The target was bacterial precorrin-8X methylmutase, with the sequence: METIRWNMSPAEIEQESFRRIEAECDLHRTLSAPHWRVARRLIHTTADMHIADTLVFRHDPVSAGLAALRRKAPIFCDSQMLRSGLSLPKLRMLHPGYGPEDLHCYITDPDVVERARAEGHTRALCSAEKARPLLDGGIVLIGNAPLALARIARYILEEGVRPALVVGMPVGFVNVVESKELLGRCPVPQIVLEGRRGGSALAVTTLHAVMESA

The starting binder was a nanobody, with the sequence: QVQLQESGGGLVQPGGSLRLSCAASGFTSLNEESSWVRQAPGEGREWVSDINGVGGFTFYADSVKGRFTIARDNVKNTLYLLMDSLKSDDTAVYYCAREDGDEVRIANLIVHWGQGTQVTVSS

Co-folded model of the target and the binder:
């Protein structure tokens, strides 16, 4: 019997959603509870049980992300949609000093736009290069652009740059899988959605889920 | 080869305390995430607590937060669960478990389990 439950609060809807997800994924209720909590949030957001099949956690990224957030690490976002999706109230639960100035997105900066035009490069690539001073100890969120991810991976591999956490979720058919494979070679904490799938909303959801594991 | 052995379970009154231990051997890395999971009679497994390898970060189920403390001794390769303010619904077999490797894939977890230790909370 299907009946609309009109009187559920947002919190009740969320808890019922997690209950239903967990009923379909018994093996996903095992030892990796911090990682499962990230995965179930992504499943909840997409209503797609299979999204967890391609989710990879390397080098203890939940703990590393929490430590970085508690230090008020700068956060680089490859898109304005990603930056706009991040919750300052949630960030302030980890460090009360978080403000808009700690959320960095350069995609529309006049110098980035002009450099991309002048050099014949994407704005995302140039934005990642502008982010270089933030990367050591910072949090990197890539939800759109594979070239931003690939550029940062090369800073890690070639210049010894060490982000505290990289969320690698670019989306598309060109350079996307390759950028994720390159990130996989980097010895830094990372959360990756393998394959062609990604998105700014998934990257936001991932970092918020890391915060909620505390 | 790889072995996990729990100990420290027993019968305790509500409000009481227990310390569970899990001795580990045969592992080649100290960086793997370790967990306590419990199973009450007639129920599925319930995740209780987790501790990461080197970072010392701890995570708890809402049902035990504030009452249970997970700890590990990397020299002795031993995992602990300190249980305070025990309630009757904490009655379960408690298992320690440990992931194999520093790459975690939800779809294909490789996990080593102990044999379990019984905790019974009754008046």
């Amino acid at each position: 019997m299907e009946t609309i439950r009109w009187n559920m609060s947002p919190a009740e809807i969320e808890q019922e959603s997690f209950r239903r997800i967990e009923a379909e994924c018994d093996l996903h209720r095992t030892l990796s509870a911090p990682h499962w909590r990230v995965a179930r949030r992504l499943i909840h957001t997409t209503a797609d049980m299979h999204i967890a099949d391609t989710l990879v956690f390397r080098h203890d990224p939940v703990s590393a992300g929490l430590a970085a957030l508690r230090r008020k690490a700068p956060i680089f976002c490859d898109s304005q949609m990603l930056r706009s999706g991040l919750s300052l109230p949630k960030l302030r639960m980890l460090h009360p000093g978080y403000g808009p100035e700690d959320l960095h997105c350069y995609i529309t900066d006049p110098d980035v736009v002009e450099r991309a035009r002048a050099e014949g490069h994407t704005r995302a690539l140039c934005s990642a290069e502008k982010a270089r001073p933030l990367l050591d100890g910072g949090i990197v969120l890539i939800g759109n652009a594979p070239l931003a991810l690939a550029r940062i991976a090369r800073y890690i591999l070639e210049e010894g740059v060490r982000p505290a956490l990289v969320v690698g979720m670019p989306v598309g058919f060109v350079n996307v899988v390759e950028s994720k494979e390159l990130l996989g070679r980097c010895p830094v904490p990372q959360i990756v959605l393998e394959g062609r799938r990604g998105g700014s909303a998934l990257a936001v959801t991932t970092l918020h889920a890391v915060m909620e594991s505390a | 080869q790889v072995q996990l052995q729990e100990s420290g379970g027993g019968l305790v009154q509500p409000g009481g305390s227990l310390r569970l231990s899990c001795a580990a051997s045969g592992f080649t890395s100290l960086n793997e995430e370790s967990s306590w999971v419990r199973q009450a009679p007639g129920e599925g497994r319930e995740w209780v607590s987790d501790i990461n390898g080197v970072g010392g970060f701890t995570f708890y189920a809402d049902s035990v937060k504030g009452r249970f403390t997970i700890a590990r001794d990397n020299v002795k390769n031993t995992l602990y669960l300190l249980m305070d303010s025990l309630k009757s619904d904490d009655t379960a077999v408690y298992y320690c478990a440990r992931e194999d490797g520093d790459e975690v894939r939800i779809a294909n977890l490789i996990v080593h389990w102990g044999q379990g230790t019984q905790v019974t909370v009754s008046s």

Residues were numbered sequentially along each chain, not by an antibody scheme. The site comprised a largely helical patch around target L31–R37, a strand and loop at L55–D60, and a helix bearing S63 and L66. Binder CDR3 ran along the strand, CDR2 reached the S63 helix, and CDR1 and framework residues covered the area around target L31. All structures and binding outcomes described here were computed, not measured. Each edit was made on the best design so far, called the parent.

The first design carried D50E in CDR2, where the aspartate rested against target P34. The predicted outcome was a large loss of binding, and the parent was kept. The variant could not be placed reliably on the target, possibly because the longer side chain did not fit in this space.

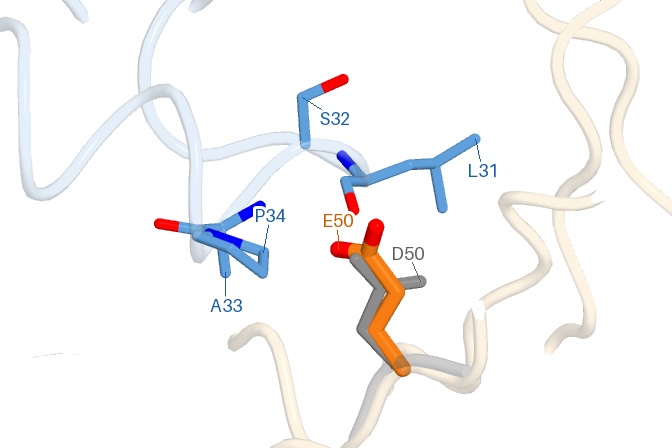
D50E laid onto the parent's pose, with the old side chain in gray, the new one in orange, and target L31, S32, A33 and P34 in blue. Only one of the repeated predictions is pictured each time, with dashes for its possible hydrogen bonds; some don't hold up in repeat predictions, and the text doesn't count them.

E33V replaced a CDR1 glutamate that hydrogen-bonded to target H35. Much better binding was predicted, and this design became the parent. The valine only grazed target H35 and D60, and binder F59 lost contact with target V62. The benefit may therefore have come from removing a charge that was costly to bury and lay near the acidic target D60.

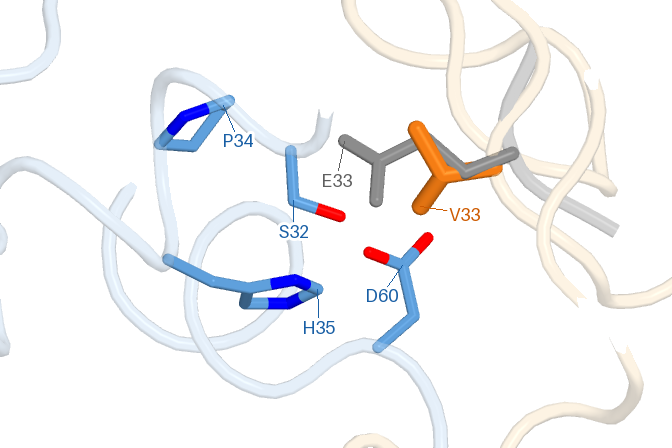
E33V with target S32, P34, H35 and D60.

G53P altered a CDR2 glycine in marginal contact with target D60. The resulting nanobody was modelled as a far looser binder than the parent and was set aside. Proline did pack against target D60, but its ring may have imposed a backbone shape that suited the loop poorly.

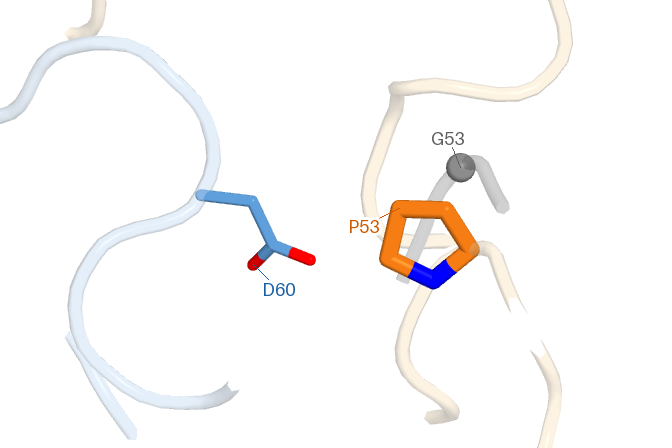
G53P with target D60.

I106V shortened a CDR3 side chain that lay against target H35, W36 and A52. The computed outcome was no real change in binding, so isoleucine stayed. Valine contacted target L27, L31, A52 and L55 and formed a backbone hydrogen bond with L55, while binder L109 reached target T30. These contacts plausibly offset those lost with the aromatic residues.

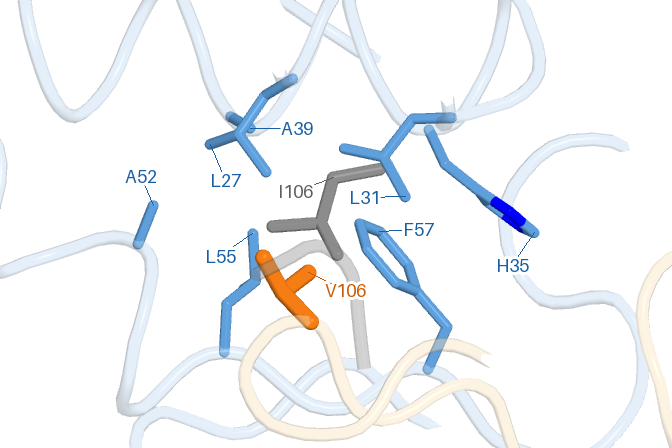
I106V with target L27, L31, H35, A39, A52, L55 and F57.

G101T added a side chain at a CDR3 position with no persistent target contact. The prediction was better binding, and the edit was carried forward with E33V. Threonine made no lasting contact either, although binder D50 gained packing against target A33 and binder F59 lost target L66. The contacts did not clearly explain the gain; the branched residue may have steadied the loop.

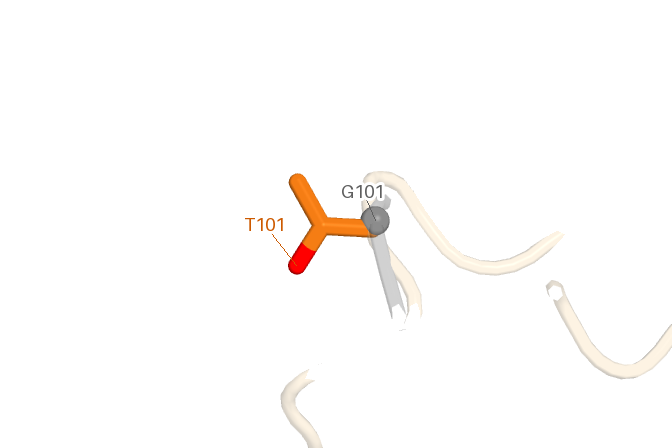
G101T, with no target residue close enough to draw.

D102E lengthened a CDR3 aspartate that packed against target H59 and hydrogen-bonded to it, including backbone to backbone. The variant was predicted to bind far more loosely than the parent and was dropped. Glutamate kept the hydrogen bonds but not the packing. Binder E99 gained contacts with target S32 and H35, whereas binder D50, I106 and L109 lost packing, suggesting that the extra length disturbed the wider fit.

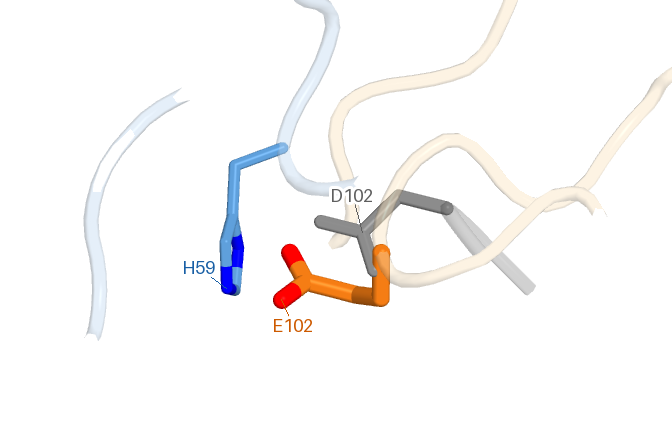
D102E with target H59.

F59A removed a CDR2 aromatic ring that touched target A33, P34 and S213. The outcome was essentially unchanged predicted binding, and the parent was retained. Alanine only brushed target A33 and R37, but binder F57 shifted from target S63, L66 and R70 to A33, P34 and R37. The neighbouring ring apparently stood in for the missing one.

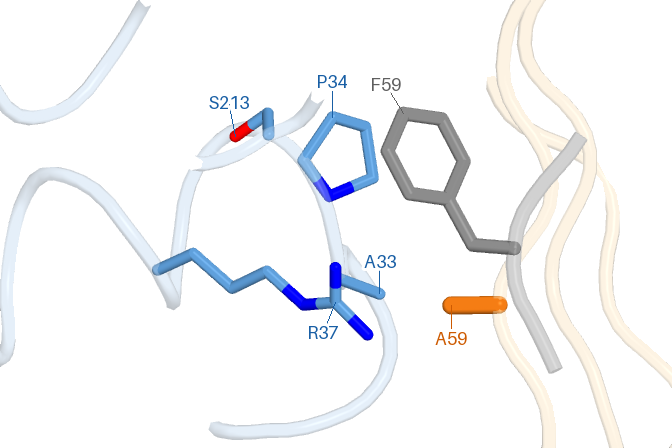
F59A with target A33, P34, R37 and S213.

D102A removed the carboxylate from the binder residue that bonded to and lay against target H59. Much worse binding was predicted, and the edit was discarded. No dependable pose emerged. Together with D102E, this suggested that the position needed both the polar group and the short reach of aspartate.

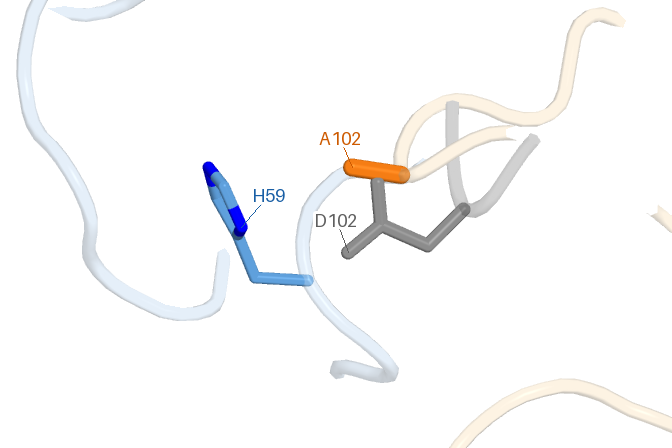
D102A with target H59.

N52S changed a CDR2 asparagine that hydrogen-bonded to target S63. The result was modelled as a tighter binder than the parent, and N52S joined E33V+G101T. Serine preserved the bond, and binder E99 gained one to target H35. The smaller polar group may have let the surrounding loops settle more favorably.

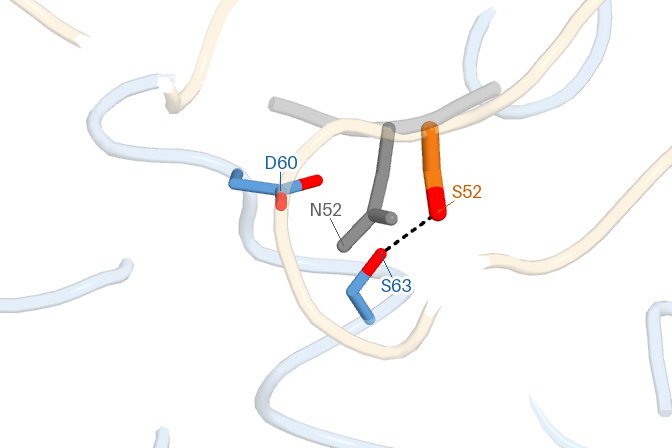
N52S with target D60 and S63.

L109P replaced a CDR3 leucine that contacted target H28 and S32 and hydrogen-bonded to H28 through its backbone. The computed outcome was a large loss of binding, so leucine remained. The bound arrangement was uncertain, but proline lacks a backbone amide hydrogen and restricts the chain, either of which could have disrupted this stretch of loop.

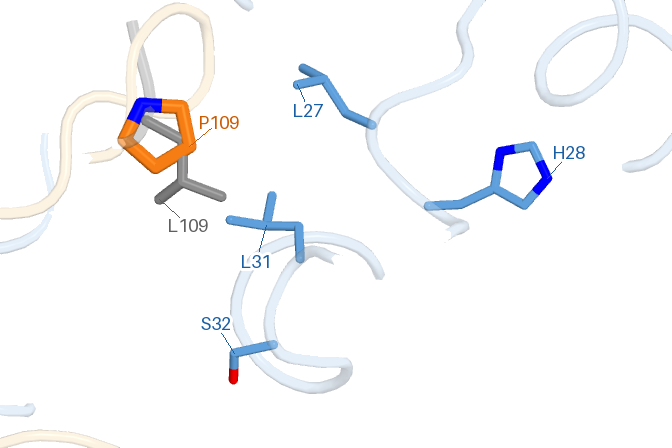
L109P with target L27, H28, L31 and S32.

D102E was then tried on the parent containing N52S, where the aspartate still packed against and bonded to target H59. The prediction was again much worse binding, and the parent stood. As before, the hydrogen bonds survived without the packing, supporting the inference that length mattered. Binder N31 also lost target D60, and binder F59 lost target A33.

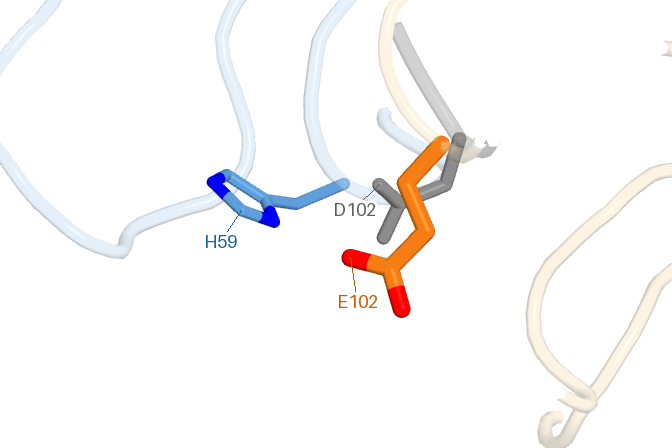
D102E with target H59.

G53P also recurred on this parent, whose glycine scarcely reached target D60. The variant was expected to bind far more loosely and was not kept. Proline again met target D60, but binder N31, V33 and F59 lost their respective contacts with target D60, P34 and A33, consistent with a stiffened CDR2 displacing its neighbours.

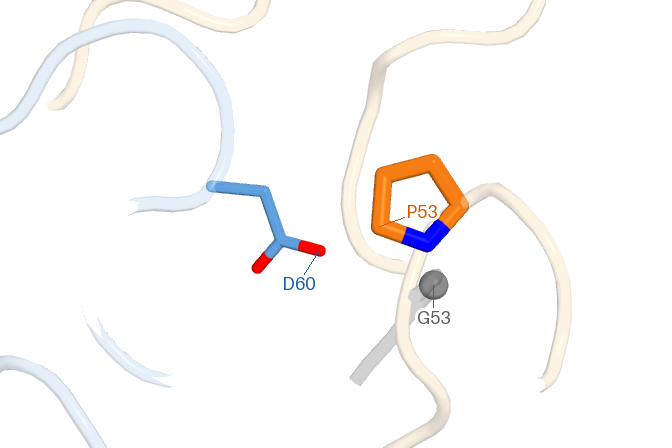
G53P beside target D60.

E103D shortened a CDR3 glutamate that lay across target V56 and R58 and formed a salt bridge with R58. The predicted outcome was a large drop in binding, and glutamate was retained. Aspartate kept its interactions with target R58 but lost V56, amid gains and losses elsewhere. Charge alone therefore seemed insufficient, and the extra methylene probably helped cover the strand.

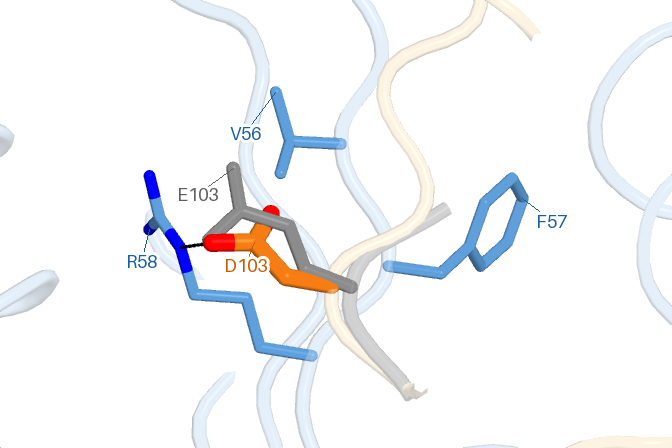
E103D with target V56, F57 and R58.

D100N neutralized a CDR3 aspartate that had no stable contact with the target. Much weaker binding was computed, and the edit was rejected. Asparagine likewise made no stable contact. Binder T101 gained a backbone hydrogen bond with target H59, CDR2 packing shifted, and binder N31 and V33 lost contacts. These changes offered no clear explanation, although the charge may have supported the loop's conformation.

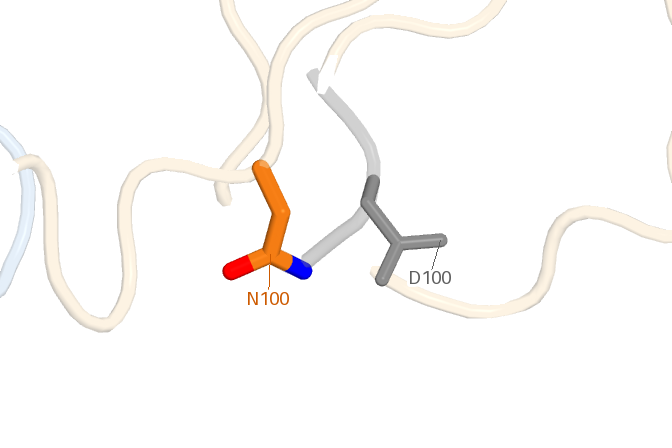
D100N, with the old binder laid onto the new pose and no target residue close enough to draw.

V33Q replaced the CDR1 valine, which in this parent rested on target P34. The resulting nanobody was modelled as a far looser binder, and valine stayed. No reliable pose was found. Since both glutamate and glutamine fared much worse than valine, size and polarity probably mattered here, beyond charge alone.

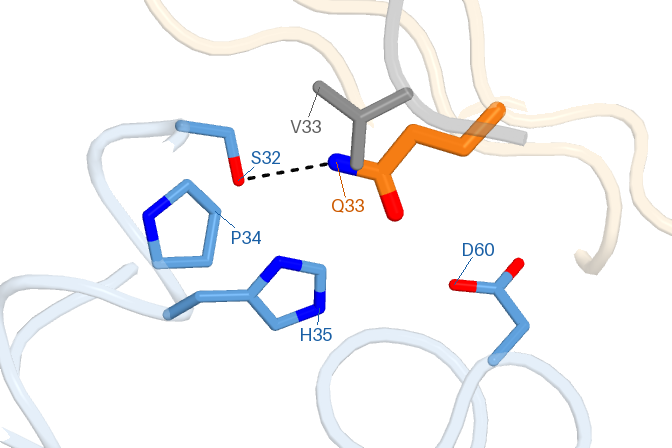
V33Q with target S32, P34, H35 and D60.

The best design overall was E33V+N52S+G101T, which had a confidently modelled interface and was predicted to bind far better than the start. Its sequence was: QVQLQESGGGLVQPGGSLRLSCAASGFTSLNEVSSWVRQAPGEGREWVSDISGVGGFTFYADSVKGRFTIARDNVKNTLYLLMDSLKSDDTAVYYCAREDTDEVRIANLIVHWGQGTQVTVSS

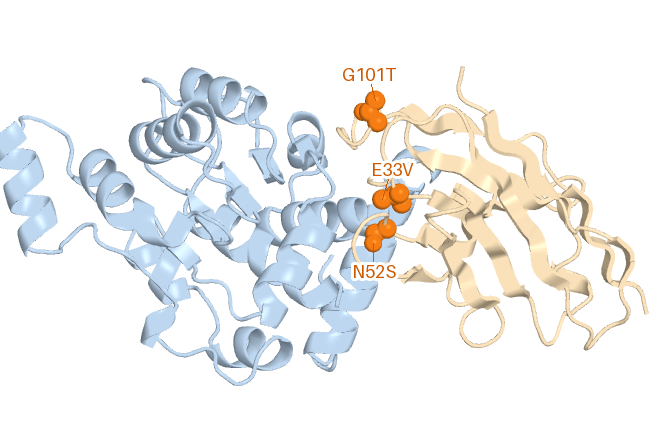
The final complex, with the target in pale blue, the binder in pale orange and the side chains of E33V+N52S+G101T as orange spheres.

Taken together, the predictions favored a binder whose CDR3 followed the target strand closely. This meant aspartate at 102 against target H59, glutamate at 103 across target V56 and R58, and the backbone of V104 paired with target F57. Binder R105 formed a salt bridge with target E194, and binder V111 and W113 covered target L31, although these positions, like 104, were never varied. The predictions also preferred a compact nonpolar residue at binder 33 beside target P34, a small hydrogen-bonding residue at 52 facing target S63, and threonine over glycine at 101. Valine at 106 and alanine at 59 were tolerated without benefit. The binder edits to avoid were proline at 53 or 109, a long polar side chain at 33, removal of the carboxylate at 100 or 102, and seemingly conservative exchanges between aspartate and glutamate at 50, 102 or 103.